The starting design is a 79-residue helical minibinder that lays its second and third helices against a bacterial 5-formyltetrahydrofolate cyclo-ligase. Every structure and every effect on binding described here is a computational prediction, not a measurement.

Target sequence: MESKAENRKKILQMLKNFSDYEKRRQNKDVLKQLTASSKWKSAKKIALYMSMPIEFNLTELFDQSDDKEILIPKCLPERQMIFAKYDKENLVRSKFGLLEPKSEIAVEPDFILVPGLIWNDEGYRIGFGGGYYDRYLANFEGSTASVLYDFQKMDFEAESHDIAVQELFIGRKNNEF

Starting design: SEEERKRELMRELRKLFYELLEKYGVELDEEEAEELYEDADAFYMYFVLFDPGAENYPFEEQFDLFEEAFEDALEEYRR

Structure prediction before any mutation:
Amino acid sequence: MESKAENRKKILQMLKNFSDYEKRRQNKDVLKQLTASSKWKSAKKIALYMSMPIEFNLTELFDQSDDKEILIPKCLPERQMIFAKYDKENLVRSKFGLLEPKSEIAVEPDFILVPGLIWNDEGYRIGFGGGYYDRYLANFEGSTASVLYDFQKMDFEAESHDIAVQELFIGRKNNEF
Amino acid sequence: SEEERKRELMRELRKLFYELLEKYGVELDEEEAEELYEDADAFYMYFVLFDPGAENYPFEEQFDLFEEAFEDALEEYRR
């Protein structure tokens, strides 16, 4: 079985080479699945992440969620994290170029869309860096889900401290039923 | 050439990795060190892919990004 690092590098290369056409097609497919789900429909305080260019594009959700309060993450010292209200007029950039809320007023979401790089069938992730989401999720009682492209689901064994997301919404290749 | 620059950068990052092991007081055998290096390199690659022009930044800035990646990989390794 390939190492965690080998799998990360493989998937990063696939994301880099992923065609714009197929990326847009799978984005629409997955977001349709997500927004049709009962947990999404019932949620009022939705935590989304500010996608990096290579990540799943969540822009449509920011535009389509008129009746929901959108929250985004803000990283704090010692790998802690809060969610704060999204306000496009009040954003700051982190040292990695990600947009964060200027607000430091923490709001507890009822639904979190959790970023990652690779997921398995049980909902565990090989994610990006630092354990911020795992620490937050350890005491979170709301709903969790992830969105991913078809090639981002792989077999691997989760580690003891990992927290699985409750639902996966996965892209489908063209002509899959 | 751009290929020669990339090879030079990778050599410098591997050298930096062993300097960081010493700086952070981390003692690993050869297999453990290679595993940690590969994790740090994967985190670094992820950071570089955020910015299409990042591969052309001065090496000093690339070293800063790699140290951040090293810290993330080390934190994960120690969990």

Along binder helix 2, Asp39 and Asp41 form salt bridges with target Arg8 and Lys9, and Ala42 packs against both. Phe43, Met45, Tyr46, Phe47, Leu49 and Phe50 cover a largely nonpolar surface that includes target Leu12, Met52, Ile54, Phe96 and Phe128. Acidic residues on helix 3 pair with target Arg8, Arg79, Lys95 and Arg135. This design is the first lead, and each variant is built on, and compared with, the current lead.

## Variant 1: M45E

M45E puts a carboxylate on helix 2, where Met45 rests against target Leu12. The predicted interface is about as good as that of the current lead. Glu45 gives up Leu12 and forms salt bridges with target Lys9 and Lys16, so the new charge pairs may roughly repay the lost packing. Met45 stays.

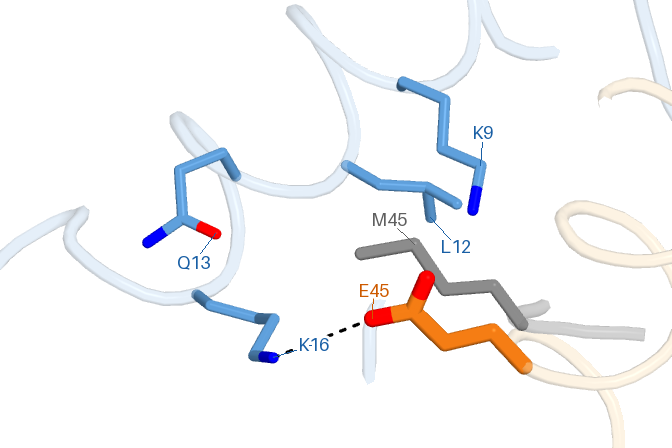
M45E beside target Lys9, Leu12, Gln13 and Lys16, with the old side chain gray, the new one orange and target residues blue. In every panel, a dashed line is a polar contact in that particular model; the discussion ignores those that don't recur across predictions.

## Variant 2: D39Y

Binder Asp39 pairs with target Arg8 and hydrogen-bonds to the backbone of target Ala5. When D39Y replaces it with an aromatic ring, the result is a loss in predicted binding. Tyr39 cannot be placed with confidence, although removing the charge and adding bulk are both plausible causes. The lead is unchanged.

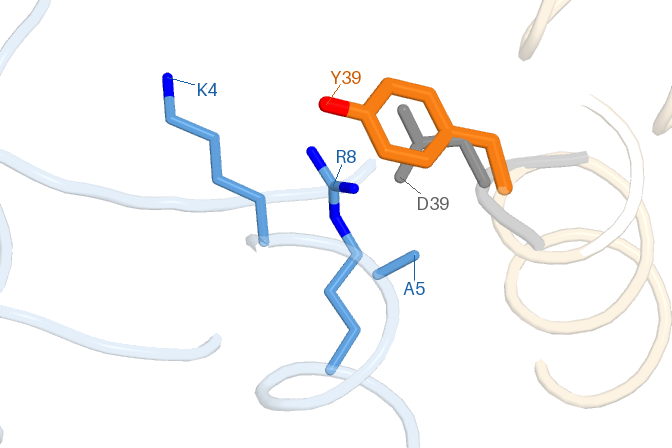
D39Y with target Lys4, Ala5 and Arg8.

## Variant 3: F50A

F50A trims a helix 2 phenylalanine that lies against target Met52 down to a methyl group. The substitution enhances predicted affinity. Ala50 still touches Met52, so the contacts do not explain the gain; perhaps the ring is larger than this site comfortably accepts. F50A is carried forward.

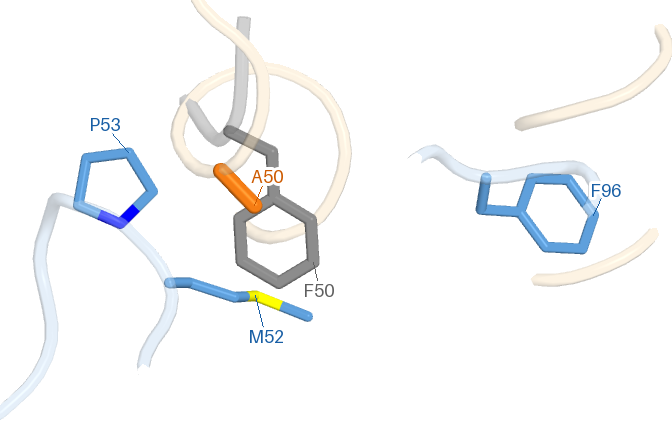
F50A near target Met52, Pro53 and Phe96.

## Variant 4: D64E and E68K

On helix 3, D64E lengthens an aspartate that only grazes target Phe96, while E68K reverses the charge of a glutamate lying against the same ring. The pair is a predicted improvement on the current lead. Glu64 still grazes Phe96 and Lys68 still packs there, while binder Glu76 loses a salt bridge to target Lys4. These contacts offer no clear reason, and this variant alone cannot divide the credit. Both substitutions are kept.

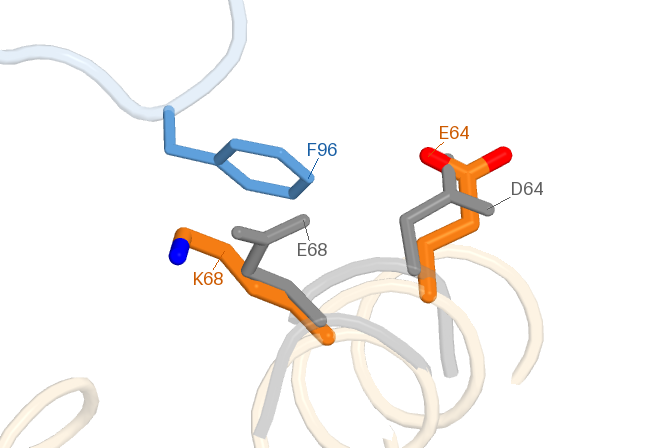
D64E and E68K beside target Phe96.

## Variant 5: L49P

L49P places proline in helix 2, where Leu49 nestles among target Leu12, Lys16 and Ile54. Set against the current lead, its modelled binding is inferior. Pro49 makes no lasting target contact, and binder Met45 and Tyr46 both lose Leu12. Proline lacks the amide hydrogen that a helix uses, so local distortion probably compounds the loss of the leucine. Leu49 stays.

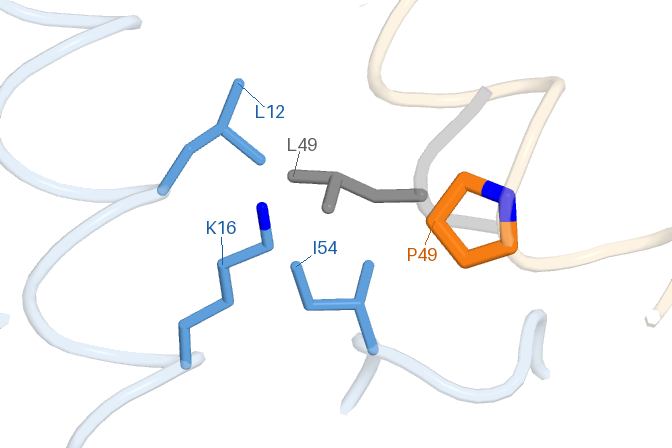
L49P with target Leu12, Lys16 and Ile54.

## Variant 6: D39E

D39E adds one methylene to binder Asp39, whose contact in the current lead is its salt bridge with target Arg8. The computed interface is likely better than the lead's. Glu39 keeps that bridge, packs against target Lys4 and Ala5, and hydrogen-bonds to the Ala5 backbone. The extra reach appears to let one side chain serve several partners on this target helix. D39E joins the lead.

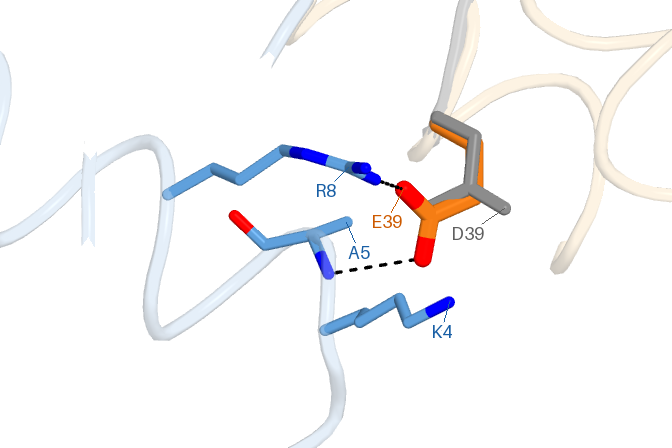
D39E beside target Lys4, Ala5 and Arg8.

## Variant 7: E39S and A42V

E39S shortens the glutamate that engages target Lys4, Ala5 and Arg8, and A42V enlarges an alanine seated against target Ala5, Arg8 and Lys9. Together they bring a loss in predicted binding. Ser39 only brushes the target and has no salt bridge, while Val42 keeps the alanine's partners. Binder Glu38 and Asp41 also each lose a contact with Lys9. Either substitution could be responsible, and neither is kept.

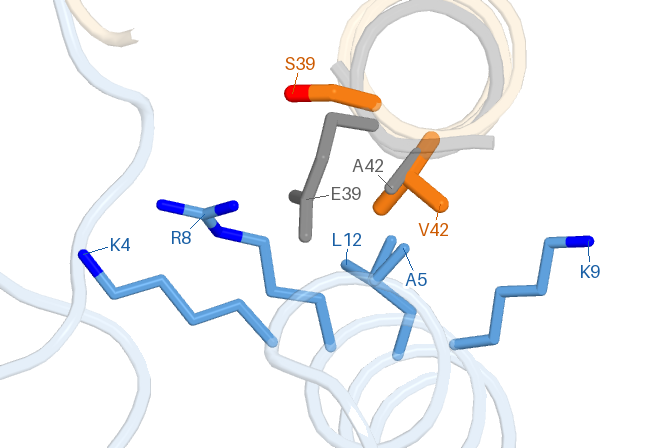
E39S and A42V with target Lys4, Ala5, Arg8, Lys9 and Leu12.

## Variant 8: A42V

A42V is now made alone, adding two methyl groups where Ala42 meets target Ala5, Arg8 and Lys9. The substitution reduces expected affinity. Val42 touches the same residues, but binder Asp41 no longer packs against Lys9, nor Met45 against target Leu12. The branched side chain may wedge the helices apart. Valine is thus unfavorable by itself, which leaves the separate cost of E39S unknown. Ala42 stays.

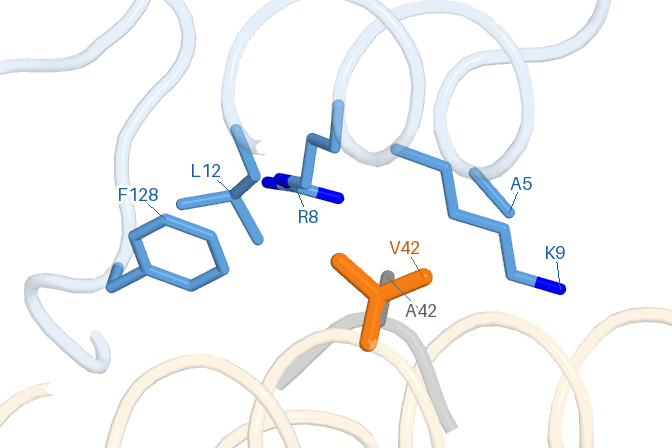
A42V among target Ala5, Arg8, Lys9, Leu12 and Phe128.

## Variant 9: A42Y

A42Y introduces a phenol ring at the same alanine, facing target Ala5, Arg8 and Lys9. The prediction is a large regression from the current lead. Tyr42 has no reliable modelled position, but the order of alanine, valine and tyrosine suggests a tight space in which the penalty grows with size. The variant is set aside.

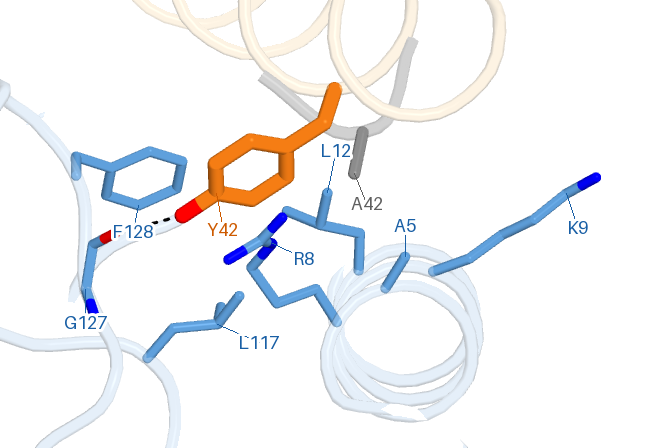
A42Y with nearby target residues, including Ala5, Arg8, Lys9 and Phe128.

## Variant 10: Y46Q

Binder Tyr46 lies against target Leu12, Ile54 and Phe128 and hydrogen-bonds to target Glu55; Y46Q exchanges its ring for a flexible amide. Compared with the current lead, predicted binding is weaker. Gln46 retains Leu12 and Phe128 and bonds to the Phe128 backbone, but loses Ile54 and Glu55. The new hydrogen bond apparently cannot replace a broad ring with a polar tip. Tyr46 stays.

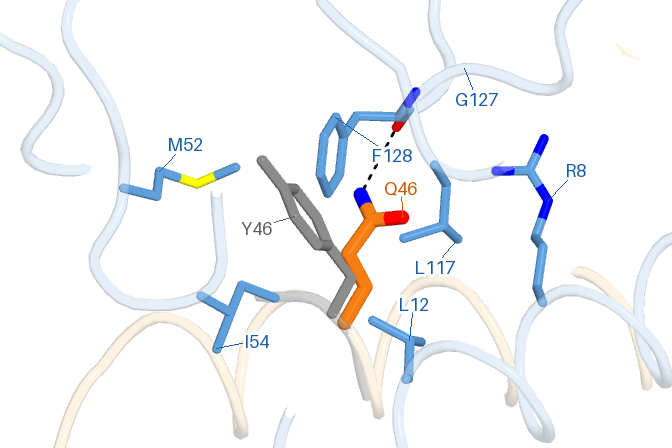
Y46Q with surrounding target residues, including Leu12, Met52, Ile54 and Phe128.

## Variant 11: D51I

D51I alters the loop after helix 2, where Asp51 has no consistent contact with the target. The modelled interface is likely better than that of the current lead. Ile51 packs against target Phe96, and the gain plausibly comes from covering more of that ring with a nonpolar side chain. D51I is carried forward.

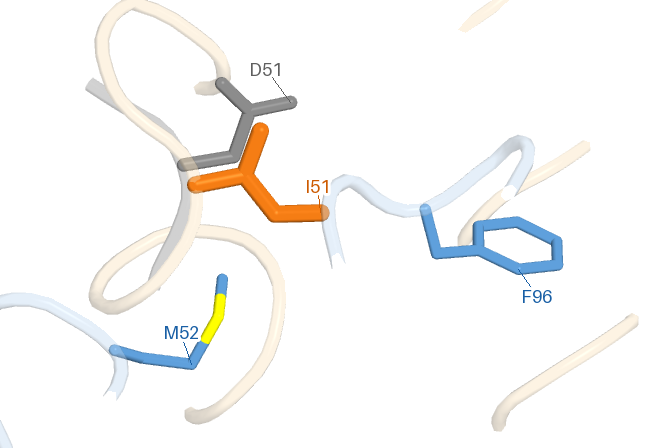
D51I near target Met52 and Phe96.

## Variant 12: Y46L and D72W

Y46L replaces the tyrosine that touches target Leu12, Phe128 and Glu55, and D72W replaces a helix 3 aspartate paired with target Arg79. The result is a large loss in computed binding. Leu46 packs against target Leu12, Met52 and Phe128, and Trp72 against target Phe96 and Phe128. However, the Glu55 hydrogen bond and the salt bridge are gone, as is a backbone hydrogen bond between binder Glu71 and target Arg79. The binder's own Arg79 also comes close to that target arginine. Lost polar pairing and repulsion may outweigh the added packing, and neither substitution is kept.

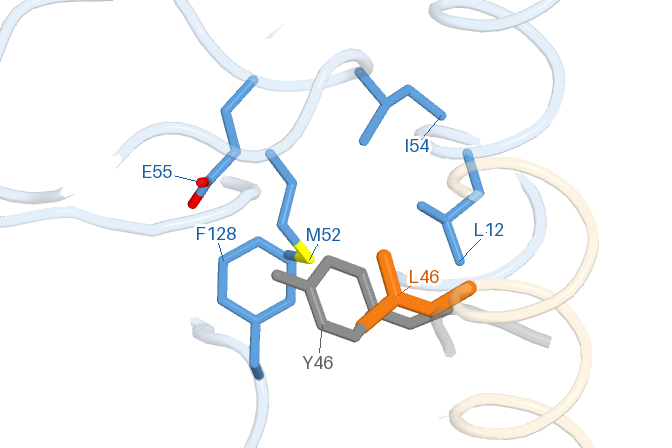
Y46L with target Leu12, Met52, Ile54, Glu55 and Phe128.

## Variant 13: F43I

F43I puts an aliphatic side chain on helix 2, where Phe43 contacts target Arg8 and Phe128. The substitution is about neutral for predicted affinity. Ile43 keeps only Phe128, and binder Lys68 now sits near the like-charged target Arg79. Nonpolar contact with Phe128 may be most of what this position needs. The lead retains Phe43.

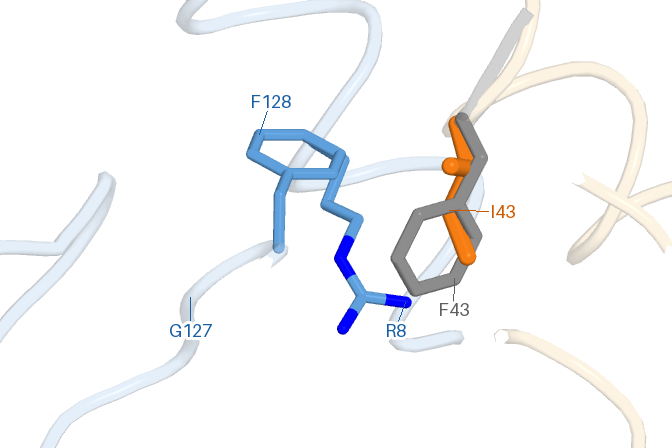
F43I beside target Arg8, Gly127 and Phe128.

## Variant 14: E38D

E38D shortens binder Glu38, which forms a salt bridge with target Lys9. The prediction shows essentially no change from the current lead. Asp38 merely skims target Ala5 and Lys9, so the bridge seems dispensable, perhaps because binder Asp41 also pairs with that lysine. Glu38 stays.

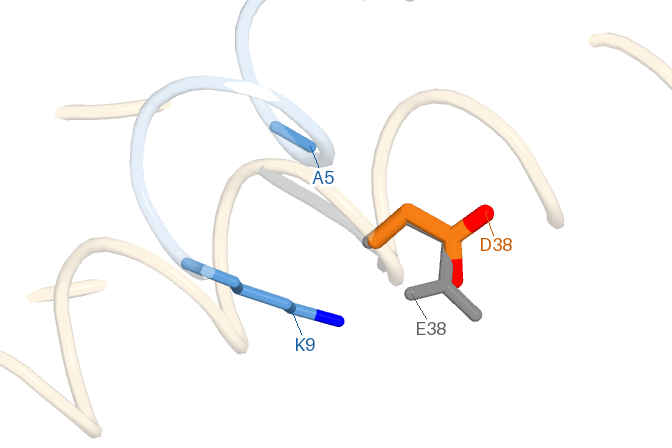
E38D near target Ala5 and Lys9.

## Variant 15: Y46L

Y46L is made alone, removing the ring that contacts target Leu12 and Phe128 and the hydroxyl that bonds to target Glu55. Set against the current lead, its modelled binding is far inferior. Leu46 packs against target Leu12, Leu117 and Phe128 but offers Glu55 nothing. Leucine and glutamine both lose the ring and this bond, so either feature may be decisive. Y46L could account for the large loss in variant 12, leaving the effect of D72W unresolved. Tyr46 is retained.

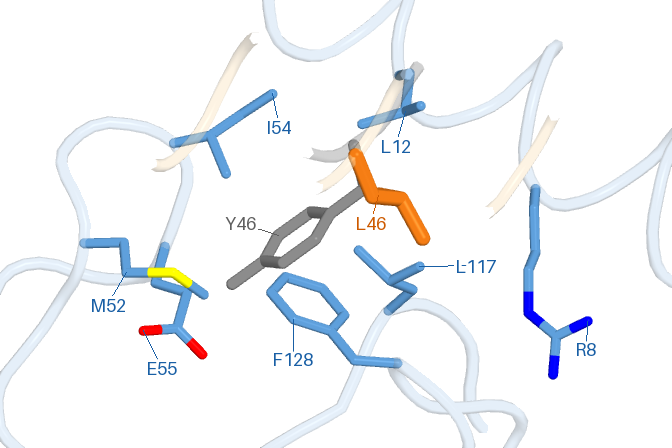
Y46L among target residues including Leu12, Glu55, Leu117 and Phe128.

## Variant 16: E64D

E64D restores the original aspartate at binder position 64, where glutamate now pairs with target Lys95. The predicted interface is likely equal to that of the current lead. Asp64 holds no stable target contact, so this bridge also appears to add little. That points to E68K as the source of the gain in variant 4, although the surrounding sequence has since changed. Glu64 stays.

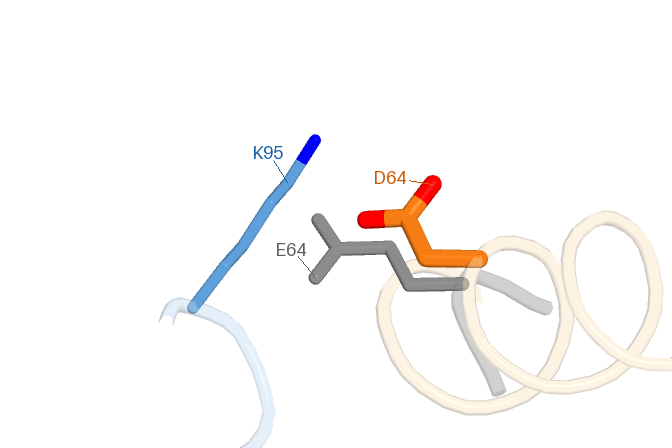
E64D beside target Lys95.

## The final design and what the target favors

The best design of the series carries D39E, F50A, D51I, D64E and E68K. It is predicted to bind far better than the starting design, and its interface is modelled with confidence.

Final design: SEEERKRELMRELRKLFYELLEKYGVELDEEEAEELYEEADAFYMYFVLAIPGAENYPFEEQFELFEKAFEDALEEYRR

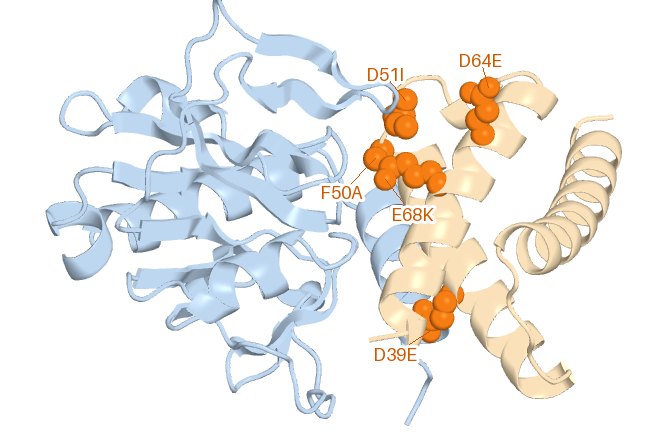
The whole final complex, with the target pale blue, the binder pale orange and side chains that differ from the start as orange spheres.

The predictions favor a binder whose helix 2 fits closely against the target. Position 39 does best with an acid, glutamate over aspartate, to engage target Arg8 and Ala5. Position 42 calls for the small side chain of alanine. Tyr46 joins packing against target Leu12 and Phe128 to a hydrogen bond with target Glu55, and Leu49 covers target Leu12, Lys16 and Ile54. Beyond these, alanine is preferred to phenylalanine at 50, facing target Met52, while isoleucine at 51 and probably lysine at 68 suit the surface around target Phe96.

Binder positions 38, 43, 45 and 64 tolerate the replacements tried. Binder Asp72, Glu75 and Glu76 pair with target arginines, although none is tested alone. The predictions disfavor bulk at 42, tyrosine at 39, proline at 49, and leucine or glutamine in place of Tyr46, even when the new side chain finds contacts of its own.